Mutational analysis of a nanobody directed at the TPR repeat-containing protein PA0015

The surface of PA0015 covered by this nanobody lies toward the amino terminus of the target sequence, where helices display nonpolar side chains beside largely polar loops. All structures and binding effects described here are predicted by computation, and none has been measured.

Target sequence: MMIEGLEKMLAKGVDNALLRFGLGKGYLDAGDAERAAEHLQRCVEQDPKYSAGWKLLGKARQAAGDLAGARQAWEQGLATAATHGDKQAEKEMTVFLRKLDRART

Starting nanobody: EVQLVESGGGLVQAGGSLRLSCAASGFTVSTYAIDWYRQAPGKQRVVVASIRRYGSTYYSNSVKGRFTISRDNAKNTVYLQMNSLKPEDTAVYYCAAFRFDDETGTLTAYWGQGTQVTVSS

Residues are numbered sequentially along each chain, without an antibody numbering scheme. Of the binder's three variable loops, CDR1 uses D35 to hydrogen-bond to target N16, and CDR2 brings R52 against target Q46 and D47. In CDR3, F98 rests on target V14, F100 on target F21, G22 and K25, and L107 on target L6, L18 and L19. The framework also takes part: Y37 and W111 meet target V14, Y37 bonds to target N16, and Q44 reaches target A11 and K12. Each candidate carries mutations in the binder and is compared with its parent, the best design up to that point.

(1) A33L in CDR1 with F100Y in CDR3 is favored by the calculation. Where alanine only grazes target L18, leucine lies against both target N16 and L18, plausibly filling spare room. Y100 keeps target F21 and G22 while exchanging K25 for L18, and binder Y37 moves its hydrogen bond from target N16 to the D15 backbone. Either mutation could supply the gain, and both are carried forward.

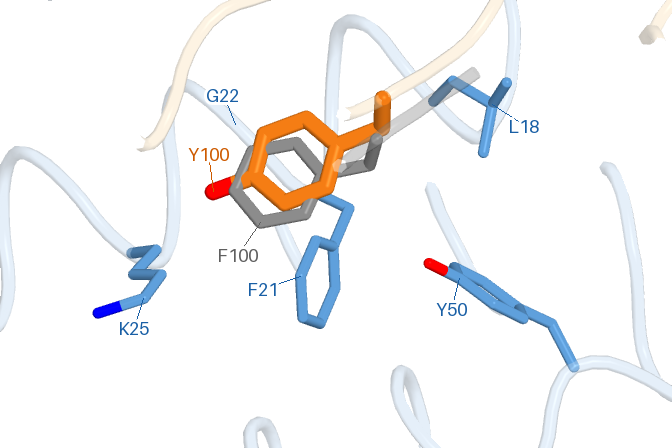
F100Y near target L18, F21, G22 and K25, with the old side chain gray, the new one orange and target residues blue. Each close-up shows one of several predicted models, with close polar atoms joined by dashes; the text goes by what most predictions agree on, which may be fewer bonds.

(2) With L33Y and the CDR3 mutation R99S, the modelled interface deteriorates. Tyrosine retains target L18 and reaches D47 with a hydrogen bond, but gives up packing against target N16, perhaps a poor exchange. Position 99 only brushes target L18 with either side chain.

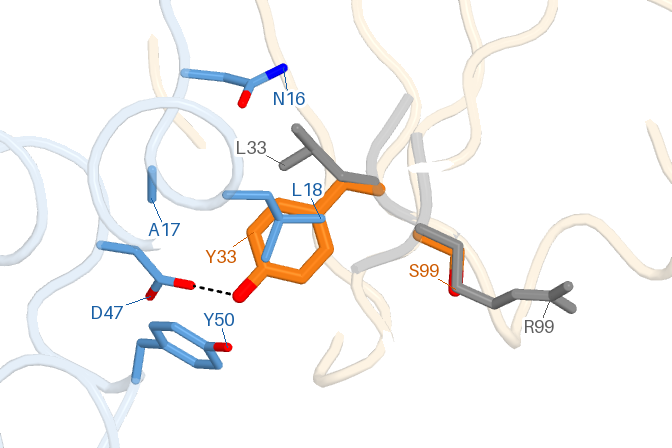
L33Y and R99S with target N16, L18 and D47.

(3) D35K in CDR1 with D102P in CDR3 is predicted to be severely damaging. The binder cannot be placed reliably, so its new contacts are unknown. Lysine substitutes a long cation for the short carboxylate that bonds to target N16, while proline, at a position scarcely touching target F21, may distort the loop.

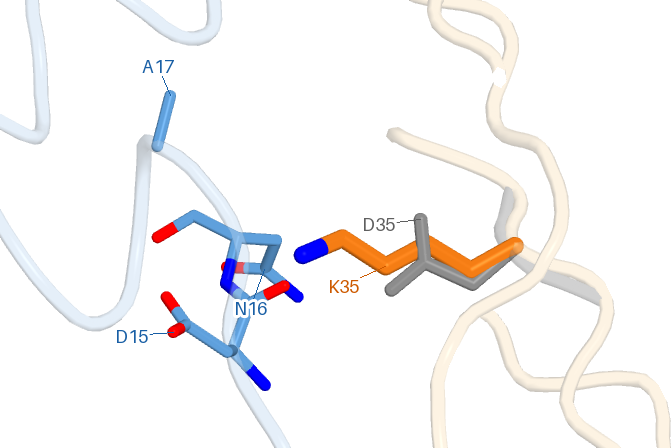
D35K laid onto the parent's pose, beside target D15, N16 and A17.

(4) The pair D35Y and L107M is far inferior by the score, and yields no dependable binding geometry. A bulky ring may not fit where aspartate meets target N16. Methionine, meanwhile, replaces a branched leucine seated on target L6, L18 and L19 with a more flexible chain.

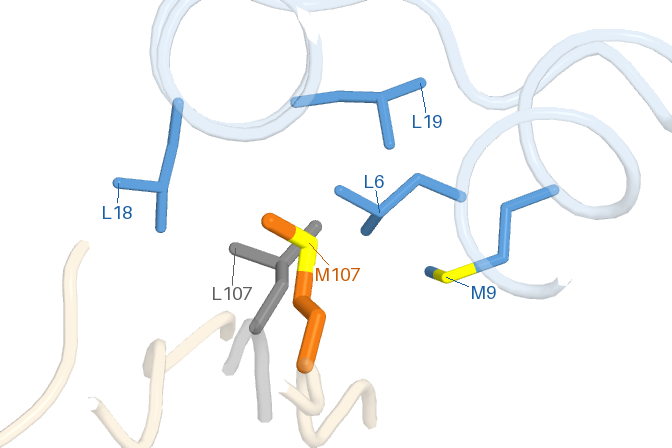
L107M among target L6, M9, L18 and L19.

(5) Combining L33F and R99Y gives a candidate that the calculation strongly disfavors. Its position on the target is uncertain. Phenylalanine may crowd the space that leucine occupies over target N16 and L18, although a new ring at the marginal position 99 could also disturb CDR3.

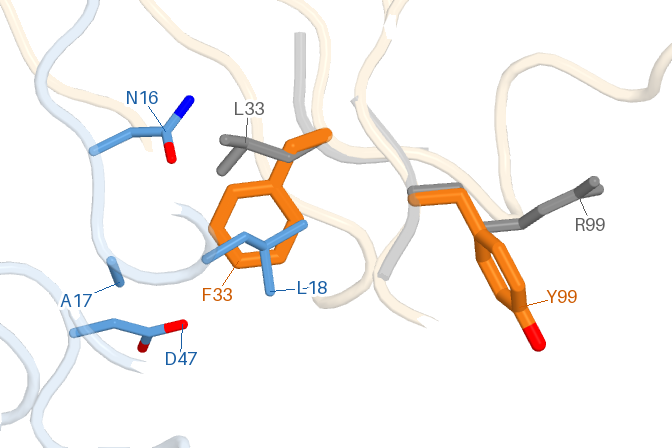
L33F and R99Y near target N16, A17, L18 and D47.

(6) When Y54I in CDR2 accompanies L107M, the modelled interface deteriorates sharply. The parent's Y54 hydrogen-bonds to target D47 and lies against both D47 and K49, whereas isoleucine, lacking the ring and hydroxyl, makes no lasting contact. M107 keeps leucine's partners and adds target M9. The contacts therefore point toward the loss of tyrosine, without isolating it as the cause.

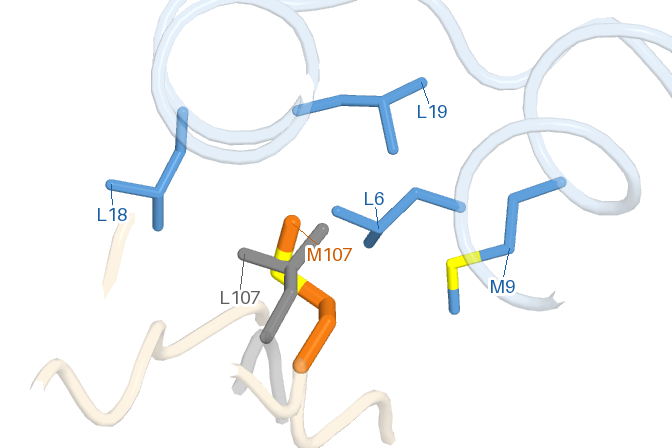
L107M beside target L6, M9, L18 and L19.

(7) F98N and L107M, both in CDR3, are together predicted to be highly damaging. No trustworthy arrangement of the complex emerges. In the parent, F98 covers target V14, a nonpolar side chain for which a small polar amide is probably a poor partner, but methionine may share the responsibility.

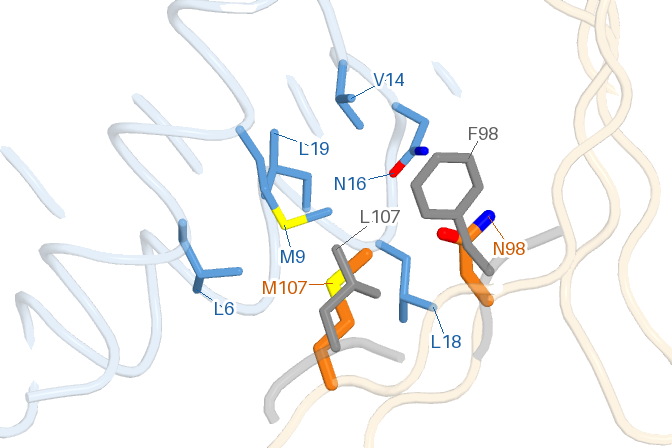
F98N and L107M with target M9, V14, N16, L18 and L19.

(8) S56T in CDR2 with D102G is strongly disfavored by the calculation. Threonine settles against target K49, which serine only skims, and binder Y58 gains packing on target Q46. Position 102 trades a faint contact with target F21 for one with K25. These contacts do not explain the result, though glycine might loosen CDR3.

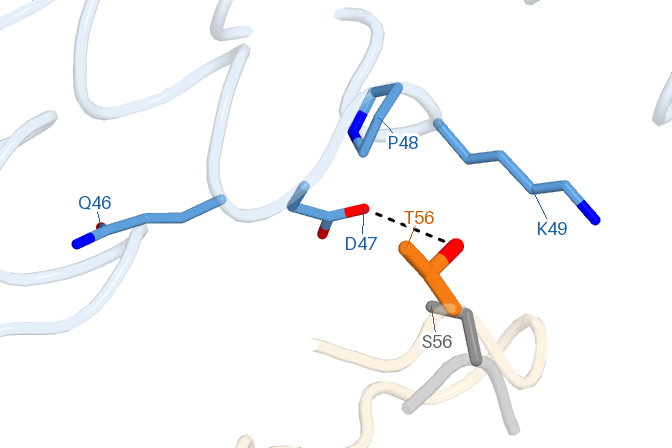
S56T alongside target Q46, D47, P48 and K49.

(9) A candidate bearing F98V and L107V is much inferior by the score, and its orientation is unresolved. Both positions stay nonpolar but become shorter. Valine may fail to reach target V14 from position 98, or the target's leucines from position 107, suggesting that hydrophobicity alone is insufficient.

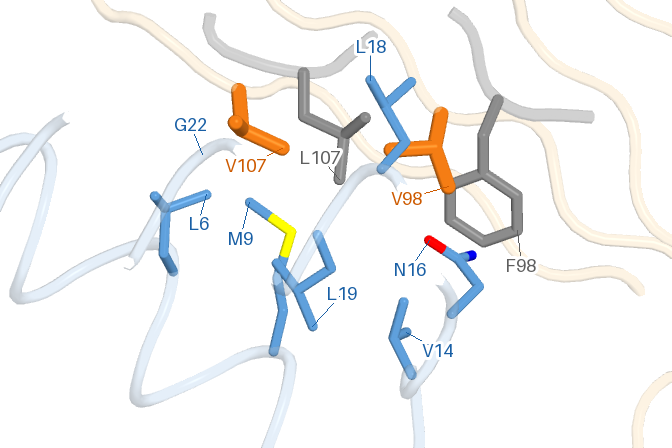
F98V and L107V near target L6, V14, L18 and L19.

(10) With Y58N in CDR2 and A109V in CDR3, the modelled interface improves. Valine packs against target M9, which alanine hardly reaches, while position 58 loses only a glancing contact with target Q46. Binder F98 gains target N16, although Y37 loses its bond to target D15, Y100 its packing on target L18, and L107 its packing on target L6. Better nonpolar coverage may contribute, but the two mutations are not separated. Both pass into the new parent.

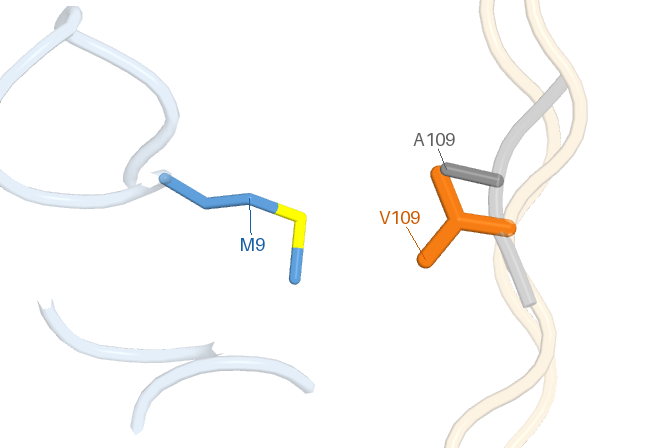
A109V next to target M9.

(11) D35L with F98L is predicted to be very damaging, and leaves the binding mode undetermined. Leucine resembles aspartate in shape, but its side chain cannot hydrogen-bond to target N16. At position 98, it removes the flat aromatic face that now spans target V14 and N16.

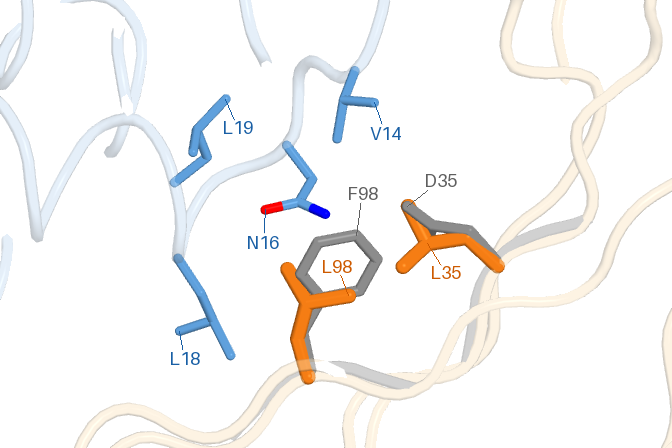
D35L and F98L superimposed on the parent's pose, with target V14, N16, L18 and L19.

(12) Introducing L33N and Y54A produces a candidate inferior by the score. Asparagine keeps target L18 but loses N16, and alanine abandons the contact that tyrosine makes with target K49. Binder Y37 regains its hydrogen bond to target N16, apparently too little to offset the reduced packing.

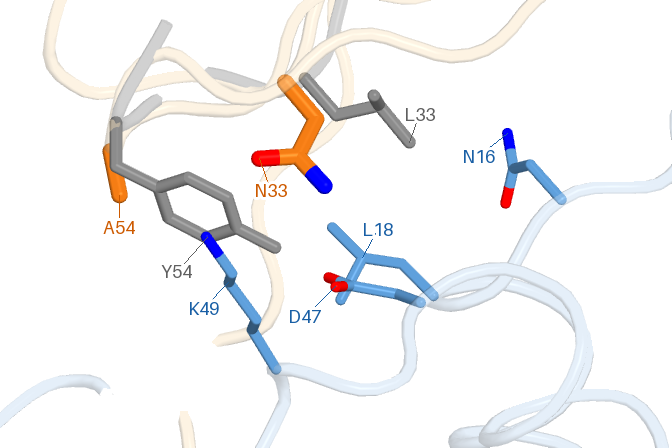
L33N and Y54A with target N16, L18, D47 and K49.

(13) L33R with the CDR2 mutation R52E is heavily disfavored by the calculation. R33 still lies against target N16 and L18. The parent's R52, however, forms a salt bridge with target D47 and a hydrogen bond to the Q46 backbone, and glutamate replaces these with a negative charge close to that aspartate. Repulsion is a likely contributor.

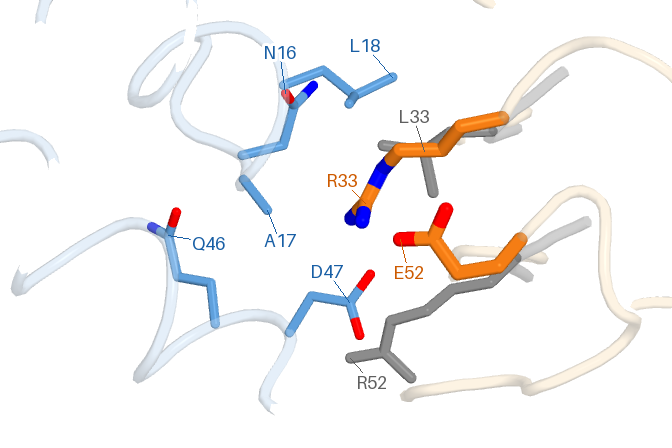
L33R and R52E near target N16, L18, Q46 and D47.

(14) Under R52N and L107M, the modelled interface deteriorates. Asparagine hydrogen-bonds to target D47 but lacks arginine's packing, salt bridge and bond to target Q46. Methionine holds target L18 while losing L19. Both sites thus give up contact, and either could account for the decline.

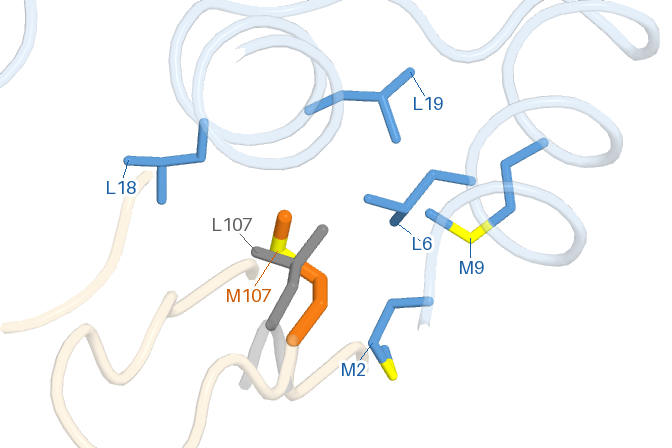
L107M with target M2, L6, M9, L18 and L19.

(15) The CDR3 pair L107P and V109Y is far inferior by the score, with no reliable placement on the target. Proline constrains the backbone and removes the leucine that covers target L18 and L19. Tyrosine may also be too large for the place valine takes against target M9.

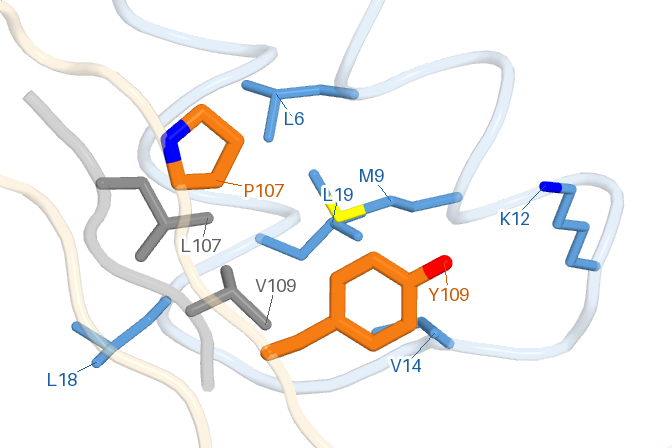
L107P and V109Y near target M9, K12, V14, L18 and L19.

(16) F98L and L107M, made together, are predicted to be severely damaging. Although both preserve nonpolar character, the complex has no well-defined geometry. The result suggests that side-chain shape matters over target V14 and N16, over target L18 and L19, or at both sites.

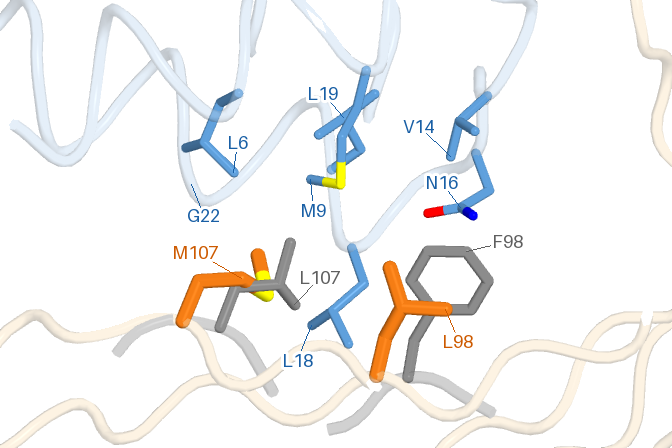
F98L and L107M beside target V14, N16, L18 and L19.

(17) D35P with R52W makes the modelled interface deteriorate greatly. Tryptophan lies against target L18, D47 and Y50 and hydrogen-bonds to D47. Binder Y37 and N58 gain bonds to target N16 and Q46 respectively, and F98 gains target L18, while V109 leaves target M9. Proline only grazes target N16, so losing aspartate's hydrogen bond, or straining the backbone, may outweigh all the additions.

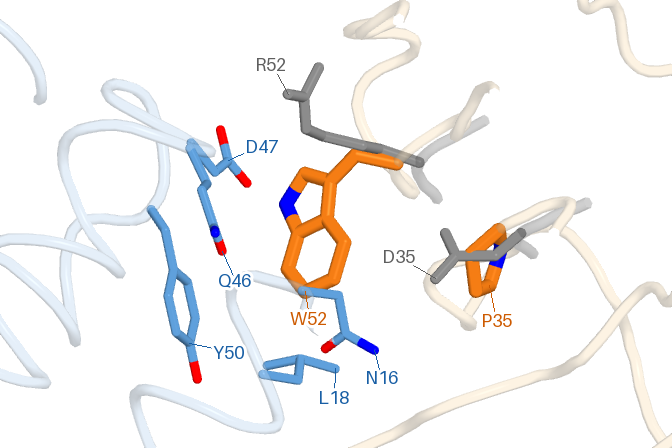
D35P and R52W with target N16, L18, Q46, D47 and Y50.

(18) The combination of L33I and R99S is strongly disfavored by the calculation, and cannot be positioned with confidence. Isoleucine branches nearer the backbone than leucine and may fit less well over target N16 and L18. Alternatively, R99 may support CDR3 in a way that its slight target contact does not reveal.

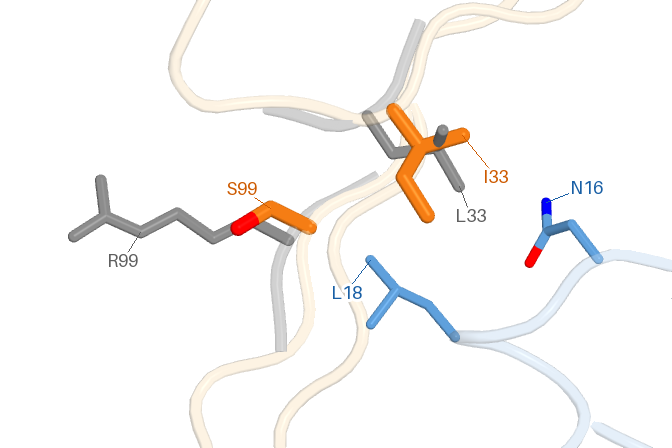
L33I and R99S beside target N16 and L18.

(19) R52S with D102E is predicted to be advantageous. Serine gives up the salt bridge and the bond to target Q46, yet both packs against and hydrogen-bonds to target D47, as binder S56 now also does. Glutamate, longer than aspartate, turns a faint contact with target Y50 into a hydrogen bond. Binder Y54 gains target Y50 too, while V109 loses target M9. A small residue at 52 may let CDR2 approach more closely, though E102 could equally supply the benefit. Both mutations are kept.

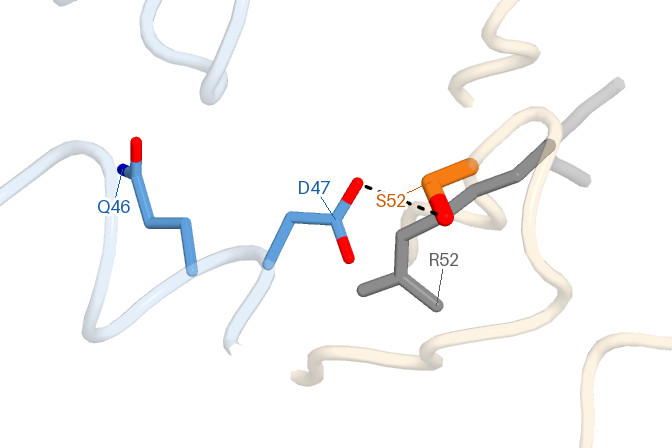
R52S next to target Q46 and D47.

This last candidate is the best overall and is far superior to the starting nanobody by the score, with a confidently predicted interface. It carries A33L, R52S, Y58N, F100Y, D102E and A109V.

Final nanobody: EVQLVESGGGLVQAGGSLRLSCAASGFTVSTYLIDWYRQAPGKQRVVVASISRYGSTNYSNSVKGRFTISRDNAKNTVYLQMNSLKPEDTAVYYCAAFRYDEETGTLTVYWGQGTQVTVSS

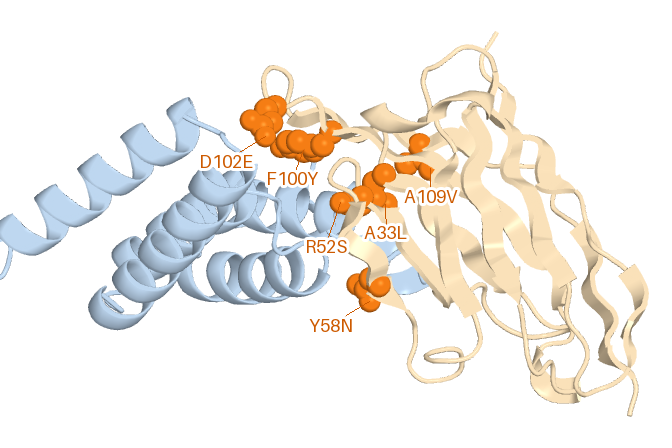
The final complex, with the target pale blue, the binder pale orange and side chains that differ from the start as orange spheres.

Around target V14, N16 and L18, the predictions favor a binder with leucine at 33, a short hydrogen-bond acceptor such as aspartate at 35, and phenylalanine at 98. Framework Y37 adds cover for target V14, and Q44 bonds to the backbone of target A11 and K12. On the nonpolar helical surface, they favor leucine at 107, which in the final model meets target L6, M9, L18 and L19, and an aromatic ring at 100 over target L18, F21 and G22. The case for V109 is weaker, since its contact with target M9 does not persist.

Along the target loop from D47 to Y50, the preference is for hydrogen bonding with close packing: small hydroxyl side chains at binder positions 52 and 56, tyrosine at 54 and glutamate at 102. A salt bridge to target D47 appears dispensable, whereas a negative charge facing it is best avoided. Every candidate that replaces binder L33, D35, Y54, F98 or L107 is disfavored, even with chemically similar residues, as is every one that introduces proline or glycine. Because the mutations come in pairs, these preferences remain inferences about individual positions, but together they favor preserving side-chain shape and the hydrogen bond to target N16 over simply adding contacts.